# Shaping a minibinder against GltR

A leucine on a helix of the HTH-type transcriptional regulator GltR offers a hydrophobic foothold among charged side chains and histidine-bearing loops. The starting design, a helical minibinder of 93 residues, meets this surface mainly through its second, third and fourth helices. All structures and binding outcomes described here are computed predictions, not experimental measurements.

Target sequence: MKLSQLGFFCAVVERGTIAAAAEQLHCVPSNITTRLRELEGQLGVALFNRERNRLLVTPEGRLLYRHARRLLALADETAALFAGDQAHGALRVGALDVALANHLPQRLARYRRESPGVELHIRPEHSLLLERLLMEGELDLIVTDGPIEHPLLASRLAFRERLLRVTPADLPAPTPEDLASLELYVFGHTCHYRRQVDRWLAESGIQPRATLEIESYPSLFACIEAGLGFACVPESFVARMPSARRGFHAEPVAGLDSSDIHFVWRKQQASPLIQGFIDSIGAD

Starting design: MSLEELVEEFRAAESEDERERILYRIDSSLGPPQRSLFRAAGYDALPEKLSPEQKEERVERIREQYREYVEAAGGGSPAAEEMLRILLALISR

Structure prediction before any mutation:
Amino acid sequence: MKLSQLGFFCAVVERGTIAAAAEQLHCVPSNITTRLRELEGQLGVALFNRERNRLLVTPEGRLLYRHARRLLALADETAALFAGDQAHGALRVGALDVALANHLPQRLARYRRESPGVELHIRPEHSLLLERLLMEGELDLIVTDGPIEHPLLASRLAFRERLLRVTPADLPAPTPEDLASLELYVFGHTCHYRRQVDRWLAESGIQPRATLEIESYPSLFACIEAGLGFACVPESFVARMPSARRGFHAEPVAGLDSSDIHFVWRKQQASPLIQGFIDSIGAD
Amino acid sequence: MSLEELVEEFRAAESEDERERILYRIDSSLGPPQRSLFRAAGYDALPEKLSPEQKEERVERIREQYREYVEAAGGGSPAAEEMLRILLALISR
């Protein structure tokens, strides 16, 4: 089994057709077909089926694809160790929106200057997908809530984050009874802080009048400024609000745990691209 | 709310937005090792209805990820086995 065979295979899986893979690899389609049949013969399995003029990946093909992406990434990393003084190659990063909005931009300019040979791909992604995409080799690094306890993944603290209780400006020191008369706002799609909030409510004896999902932090702050309710939000989002015109009060409270943001990568990936990103971005 | 109740809410859900909200509630209620298994499965965009072939493919992926987790962790546990059952129940919608 050769790395070149895996390269042809991955190109076909990613492009969806042999013709598209042939264009990418600058070869004729029959060459790819031959390479794939060689690979299937060596492994003793079918990696693709043709059904009604469609090329479909078999279950064995999906299994191979996940492993093949890891093997090709490791080969690229290994070659990069000998490519001179500057890191080269593509780095695919997935991140939570809090990291992309509030933490990463401050440091990305420095990184881009230090690593001009790296083709950096950063995309927002939901916390529920980030670990799968990392495990499957679609991402090289993720920036997500941690710590991570998967035995195949490594993690390192990236950014401190804590939750602040945000209340209407006329309630700077609310009692539990004050909070019980208010609605609690939560951020629907990224409510990965929900366990911390629920624990704090239970330990503090607070039962809000209702819990409502708000789809954006600007809308959440606007509702609180109008006196409609309260929330627990990442400090980094509060810090983005102009302090001179705040219509709310924000404070840390006892028992409201933090959920720090971590870099996470596959343990067996010894990558100068990943380490270079982590060292440049994670320098506090 | 219990994990069983959240799974039943997910199976009864009628929109992608409702299903996604329930998945985040499940995630926030989990600790180790269950959270690691849940996140590795990556249930962010379950279609409203899966074909039998799509269900079989997802079942196979989940079982493979479970085997990899157990092998890397040095063995299984009752909590890990419970999470496997929950992951499979989420597909059977």
């Amino acid at each position: 089994m050769k790395l070149s065979q895996l390269g042809f295979f991955c190109a076909v899986v990613e492009r969806g057709t042999i013709a598209a893979a042939a264009e990418q690899l600058h070869c004729v389609p029959s060459n790819i077909t031959t390479r794939l049949r060689e690979l299937e013969g060596q492994l003793g399995v079918a990696l693709f089926n043709r059904e009604r003029n469609r090329l479909l990946v078999t279950p064995e093909g999906r299994l191979l694809y996940r492993h093949a992406r890891r093997l090709l990434a490791l080969a690229d990393e290994t070659a990069a160790l000998f490519a001179g003084d500057q890191a080269h190659g593509a780095l695919r990063v997935g991140a939570l929106d809090v990291a992309l909005a509030n933490h990463l931009p401050q440091r990305l300019a420095r990184y881009r200057r230090e690593s001009p040979g790296v083709e950096l791909h950063i995309r927002p992604e939901h916390s529920l997908l980030l670990e799968r995409l990392l495990m499957e080799g679609e991402l090289d690094l993720i920036v997500t809530d941690g710590p991570i306890e998967h035995p195949l993944l490594a993690s390192r603290l990236a950014f401190r984050e804590r939750l602040l209780r945000v209340t209407p400006a006329d309630l700077p020191a609310p009692t539990p009874e004050d909070l019980a008369s208010l609605e609690l706002y939560v951020f629907g799609h990224t409510c990965h802080y929900r366990r911390q909030v629920d624990r704090w409510l239970a330990e503090s004896g607070i039962q809000p009048r209702a819990t409502l999902e708000i789809e954006s932090y600007p809308s959440l702050f606007a509702c609180i400024e109008a006196g409609l309710g309260f929330a627990c939000v990442p400090e980094s989002f509060v810090a983005r609000m102009p302090s001179a015109r705040r219509g709310f009060h924000a404070e840390p409270v006892a028992g409201l745990d933090s959920s720090d943001i971590h870099f996470v990568w596959r343990k067996q990936q010894a990558s100068p691209l990943i380490q270079g990103f982590i060292d440049s971005i994670g320098a506090d | 709310m219990s994990l069983e109740e959240l799974v039943e809410e997910f199976r009864a859900a009628e929109s992608e937005d409702e299903r996604e909200r329930i998945l985040y509630r499940i995630d926030s209620s989990l600790g180790p090792p269950q959270r690691s298994l849940f996140r590795a499965a990556g249930y962010d965009a379950l279609p409203e209805k899966l074909s039998p072939e799509q269900k079989e493919e997802r079942v196979e992926r989940i079982r493979e990820q479970y085997r990899e987790y157990v092998e890397a962790a040095g063995g299984g546990s009752p909590a890990a086995e419970e999470m496997l059952r929950i992951l499979l129940a989420l597909i059977s919608r």

The leucine is target Leu128. Every edit is made to the binder, on the running best, which at first is the starting design.

## 1. Gln54→Glu

Binder Gln54, in helix 4, has no lasting contact with the target. Set against the running best, the Gln54→Glu variant is predicted to bind less well. Glu54 also finds no steady partner, so the contacts do not explain the loss, and the edit is dropped.

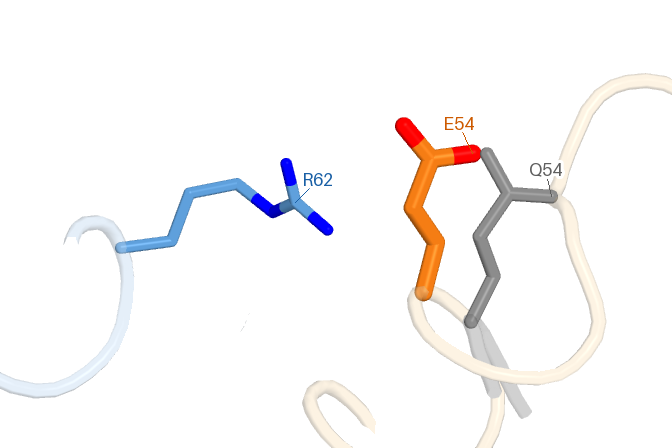
Gln54→Glu near target Arg62, with the old binder laid onto the new pose, the old side chain gray, the new one orange and the target residue blue. Throughout, dashed lines are the polar contacts of just the one model drawn; the discussion ignores those that don't recur across predictions.

## 2. Arg39→Gln

Binder Arg39, in helix 3, lies against target Glu131 and forms salt bridges with it and with Asp145. The predicted affinity of Arg39→Gln is severely compromised. Gln39 rests on target Leu128 and Glu131, but the salt bridges disappear, as does the backbone hydrogen bond from binder Gly42 to target Arg132. A neutral amide probably cannot replace a positive charge between these carboxylates. Arg39 stays.

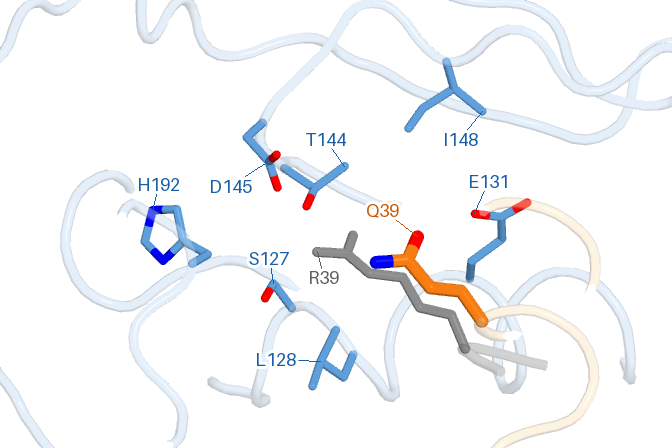
Arg39→Gln among target residues including Leu128, Glu131 and Asp145.

## 3. Ala73→Phe

Binder Ala73, in helix 4, only grazes target Pro151. Ala73→Phe amounts to a large downgrade in predicted binding. The variant cannot be placed reliably on the target, so its contacts are unknown. A plausible reading is that a phenyl ring needs more room than this position allows, and the alanine is kept.

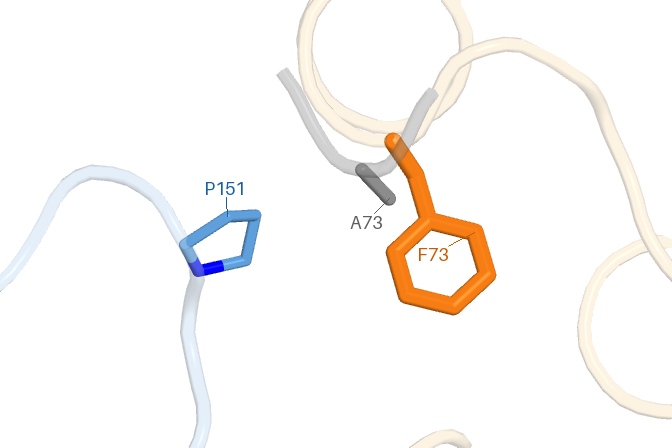
Ala73→Phe beside target Pro151, with the variant laid onto the earlier design's pose.

## 4. Arg39→Tyr

This design puts an aromatic ring in place of the binder arginine that bridges target Glu131 and Asp145. Arg39→Tyr is expected to make the binder far inferior to the running best. No dependable pose emerges. Tyrosine can donate a hydrogen bond, but its rigid, uncharged ring seems a poor partner for the acidic pair. The edit is discarded.

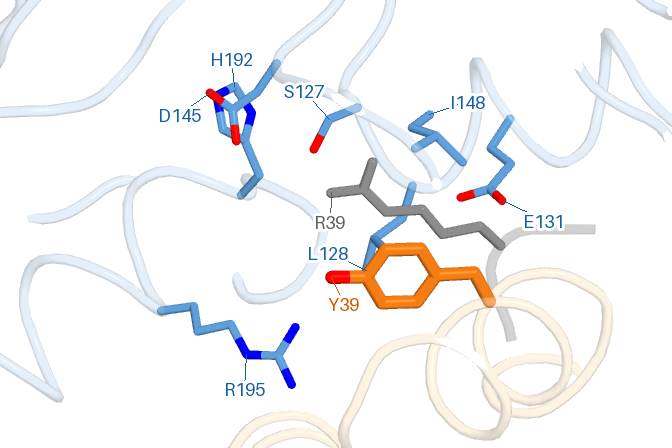
Arg39→Tyr with target residues including Glu131, Asp145 and Arg195.

## 5. Arg39→Thr

Here binder Arg39, the partner of target Glu131 and Asp145, gives way to a small polar residue. Compared with the running best, the Arg39→Thr variant has far weaker computed binding. Its position on the target is uncertain. Threonine presumably lacks both the reach and the charge to engage the carboxylates, and the running best is unchanged.

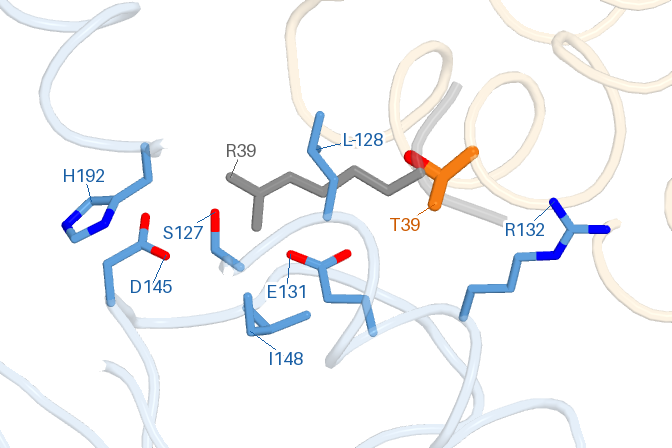
Arg39→Thr with target residues including Leu128, Glu131, Arg132 and Asp145.

## 6. Arg21→Tyr

Binder Arg21, in helix 2, makes only glancing contact with target Glu213. Predicted affinity for Arg21→Tyr is compromised. Tyr21 lies against target His189 and Arg194 and hydrogen bonds to Asp198. Elsewhere, binder Arg61 approaches the like charge of target Arg66, binder Arg35 is no longer close to target Arg195, and binder Gly42 loses its bond to target Arg132. The new contacts apparently do not repay the lost charge or the rearrangement, so Arg21 remains.

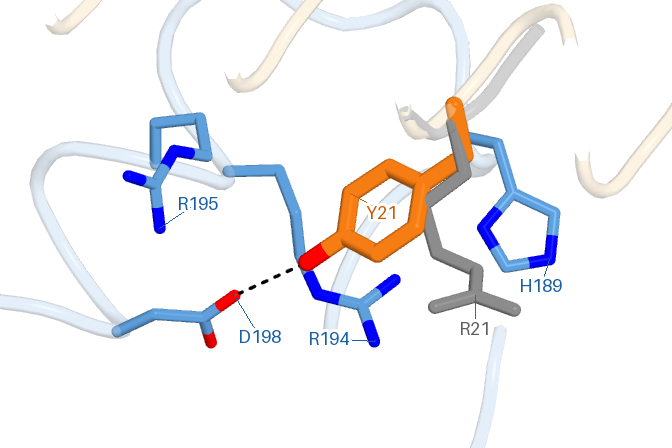
Arg21→Tyr with target His189, Arg194, Arg195 and Asp198, the old binder laid onto the new pose.

## 7. Arg39→Trp

The largest aromatic side chain now replaces binder Arg39, which pairs with target Glu131 and Asp145. Arg39→Trp is modelled as a steep downgrade to binding, and no trustworthy complex results. Taken with glutamine, tyrosine and threonine, it suggests that neither bulk nor hydrogen bonding substitutes for a long, positively charged side chain. The arginine is retained.

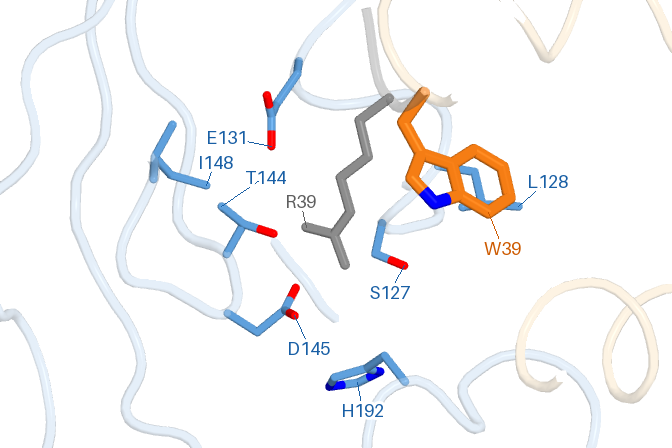
Arg39→Trp laid onto the earlier design's pose, near target Leu128, Glu131, Asp145 and His192.

## 8. Leu30→Pro

Binder Leu30 sits in the loop between helices 2 and 3, just brushing target Arg195. Leu30→Pro is predicted to leave the binder far below the running best. Its placement on the target is unresolved. Proline restricts the backbone and removes an amide hydrogen, so it may distort the link between these interface helices. Leu30 is kept.

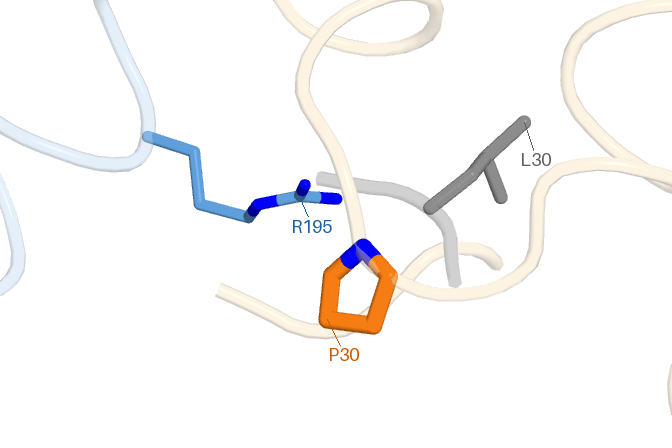
Leu30→Pro near target Arg195, with the variant laid onto the earlier design's pose.

## 9. Leu84→Val

Binder Leu84, in helix 5, has no regular partner on the target. Set against the running best, the Leu84→Val variant is about equal in predicted binding. Val84 likewise stays out of the interface. New salt bridges join binder Glu64 to target Arg66 and Arg70, and binder Glu68 to target Arg70, but they bring no evident benefit. The edit is not carried forward.

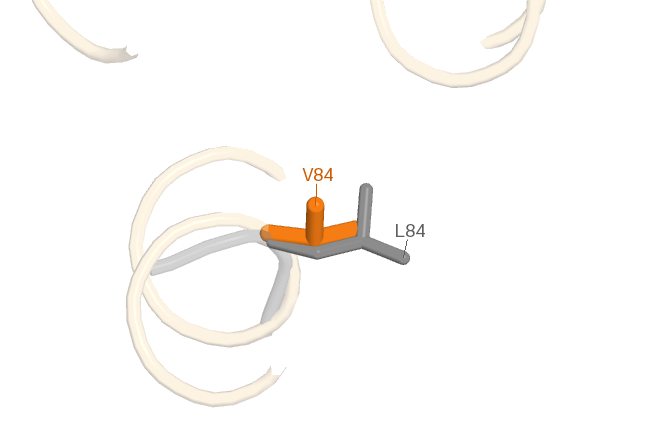
Leu84→Val, with the old binder laid onto the new pose and no target residue close enough to draw.

## 10. Tyr69→Leu

Binder Tyr69, in helix 4, rests against His150 and Pro151 in a target loop. Computed affinity for Tyr69→Leu is heavily compromised. The variant has no reliable bound arrangement. Leucine preserves hydrophobic character, but probably misses the flat aromatic face that suits histidine and proline rings. The tyrosine stays.

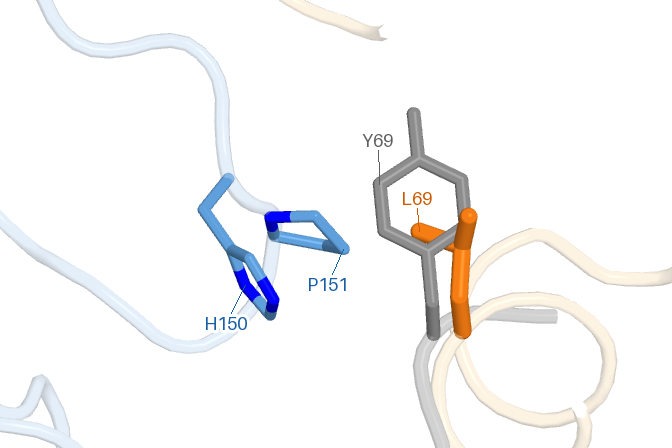
Tyr69→Leu laid onto the earlier design's pose, beside target His150 and Pro151.

## 11. Tyr69→Ser

This design keeps a hydroxyl at binder position 69 while removing the ring of the tyrosine that meets target His150 and Pro151. Tyr69→Ser represents a major downgrade in expected binding. Ser69 still touches Pro151 but not His150, and target Arg132 loses both its bond to binder Gly42 and its proximity to binder Arg61. As with leucine, the missing ring is the likely cause, and the edit is dropped.

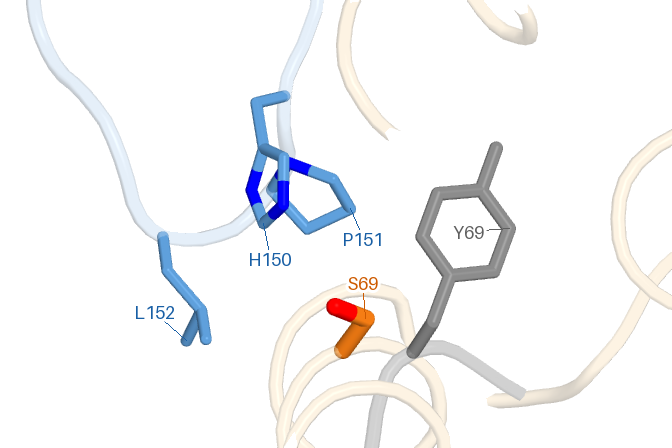
Tyr69→Ser with target His150, Pro151 and Leu152.

## 12. Arg35→Gly

Binder Arg35, in helix 3, forms a salt bridge with target Asp145 while lying near the like charge of target Arg195. Arg35→Gly is predicted to make the binder far inferior to the running best. No pose can be assigned with confidence. Any relief from repulsion is probably outweighed by the lost salt bridge, by glycine's tendency to loosen a helix, or by both. Arg35 remains.

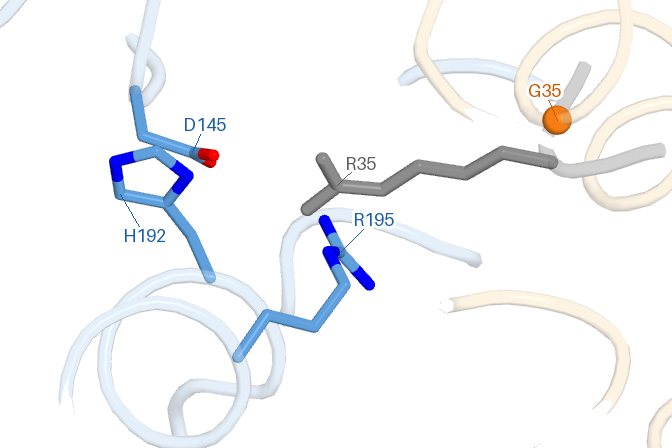
Arg35→Gly with target Asp145, His192 and Arg195.

## 13. Ser36→Asn

Binder Ser36, in helix 3, sits against target His150. Relative to the running best, the Ser36→Asn variant has much poorer modelled binding. Asn36 keeps that contact and hydrogen bonds to the backbone of target Glu149. However, binder Tyr24 trades target Thr190 for Arg194, binder Gly42 releases target Arg132, and binder Asp44 leaves target Leu129. The larger side chain may gain its bond by displacing the wider interface, and the edit is set aside.

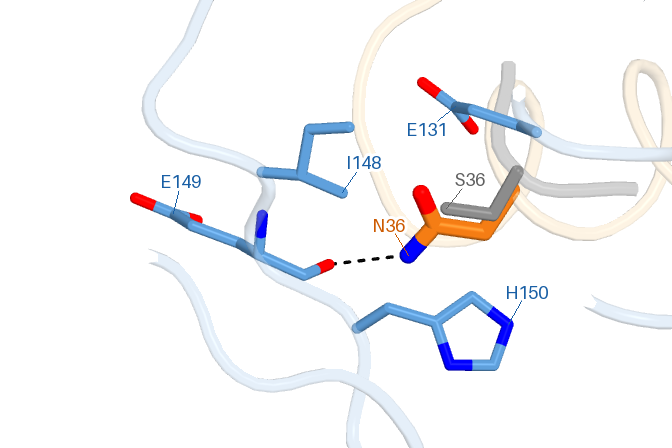
Ser36→Asn with target Glu131, Ile148, Glu149 and His150.

## 14. Ala40→Ser

Binder Ala40, in helix 3, lightly touches target Arg132 and His150. Predicted affinity for Ala40→Ser is improved, and this design becomes the running best. Ser40 itself only skims Arg132. Nearby, binder Arg35 gains a hydrogen bond to the backbone of target Pro147 and binder Ser36 gains one to target Glu131, while binder Gly42 loses its bond to target Arg132. The benefit thus seems indirect, perhaps a better seating of helix 3.

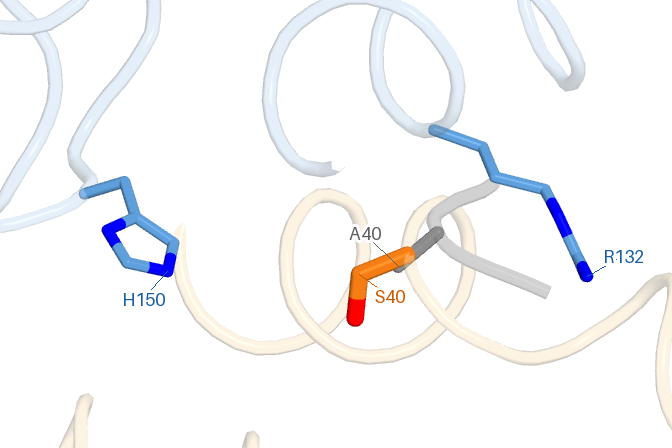
Ala40→Ser with target Arg132 and His150.

## 15. Tyr43→Ala

In the running best, which now carries Ser40, binder Tyr43 leans on target Leu128 from the loop after helix 3. Tyr43→Ala counts as an upgrade in predicted binding and is carried forward. Ala43 makes no persistent target contact. Binder Pro33 now meets target Glu149, binder Ser36 hydrogen bonds to the Glu149 backbone instead of target Glu131, and binder Ser40 bonds to target His150. Binder Tyr24 loses contact with target His126. Removing the ring may let helix 3 settle against the target loop.

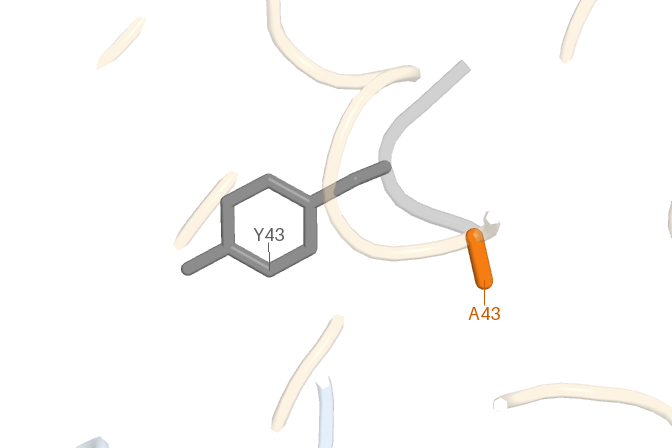
Tyr43→Ala, with the old binder laid onto the new pose and no target residue near enough to draw.

## 16. Leu23→Phe

Binder Leu23, in helix 2, nestles against target Leu128. Leu23→Phe is expected to make the binder far inferior to the running best. Phe23 still meets Leu128, and binder Ala43 now touches target Arg132. However, binder Glu20 loses its hydrogen bond to target His189, and binder Pro32 and Pro33 part from target Pro147 and Glu149, respectively. The larger ring plausibly acts as a wedge, so Leu23 is kept.

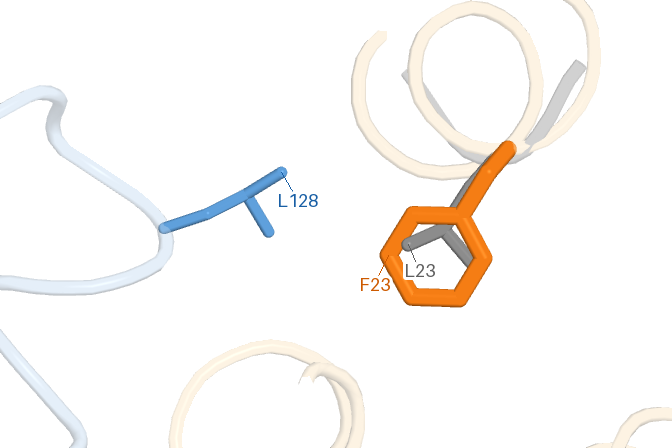
Leu23→Phe beside target Leu128.

## What the predictions favor

The best design overall is Ala40→Ser/Tyr43→Ala, predicted to bind far better than the starting design and with a confidently modelled interface.

Final design: MSLEELVEEFRAAESEDERERILYRIDSSLGPPQRSLFRSAGADALPEKLSPEQKEERVERIREQYREYVEAAGGGSPAAEEMLRILLALISR

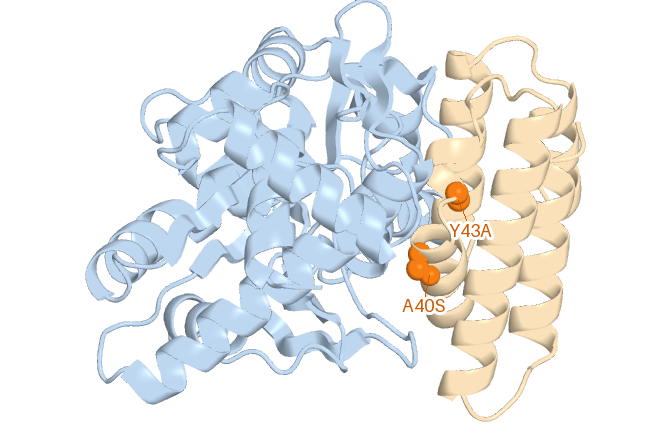
The whole final complex, with the target pale blue, the binder pale orange and the side chains that differ from the start as orange spheres.

The predictions favor a binder anchored by helix 3. Position 39 calls for arginine, whose length and charge suit target Glu131 and Asp145. Binder Arg35, which finally bonds to the backbone of target Pro147, is strongly preferred to glycine. Small polar serines at binder positions 36 and 40 hydrogen bond to the target loop at Glu149 and His150.

Around this anchor, binder Leu23, Tyr24, Asp27 and Asp44 surround target Leu128, while the aromatic binder Tyr69 and the small Ala72 and Ala73 cover target Pro151. Binder Glu20 hydrogen bonds to target His189, and binder Arg21, Asp44 and Arg61 pair with target Glu213, Arg132 and Glu136, respectively, although most of these polar contacts are not tested by an edit.

The predictions disfavor neutral replacements at binder position 39, loss of the ring at 69, proline at 30, tyrosine at 21 and, for unclear reasons, glutamate at 54. They also disfavor the larger side chains examined at 23, 36, 43 and 73. Against this target, they reward keeping the charged and aromatic anchors and surrounding them with side chains compact enough to let the whole interface fit.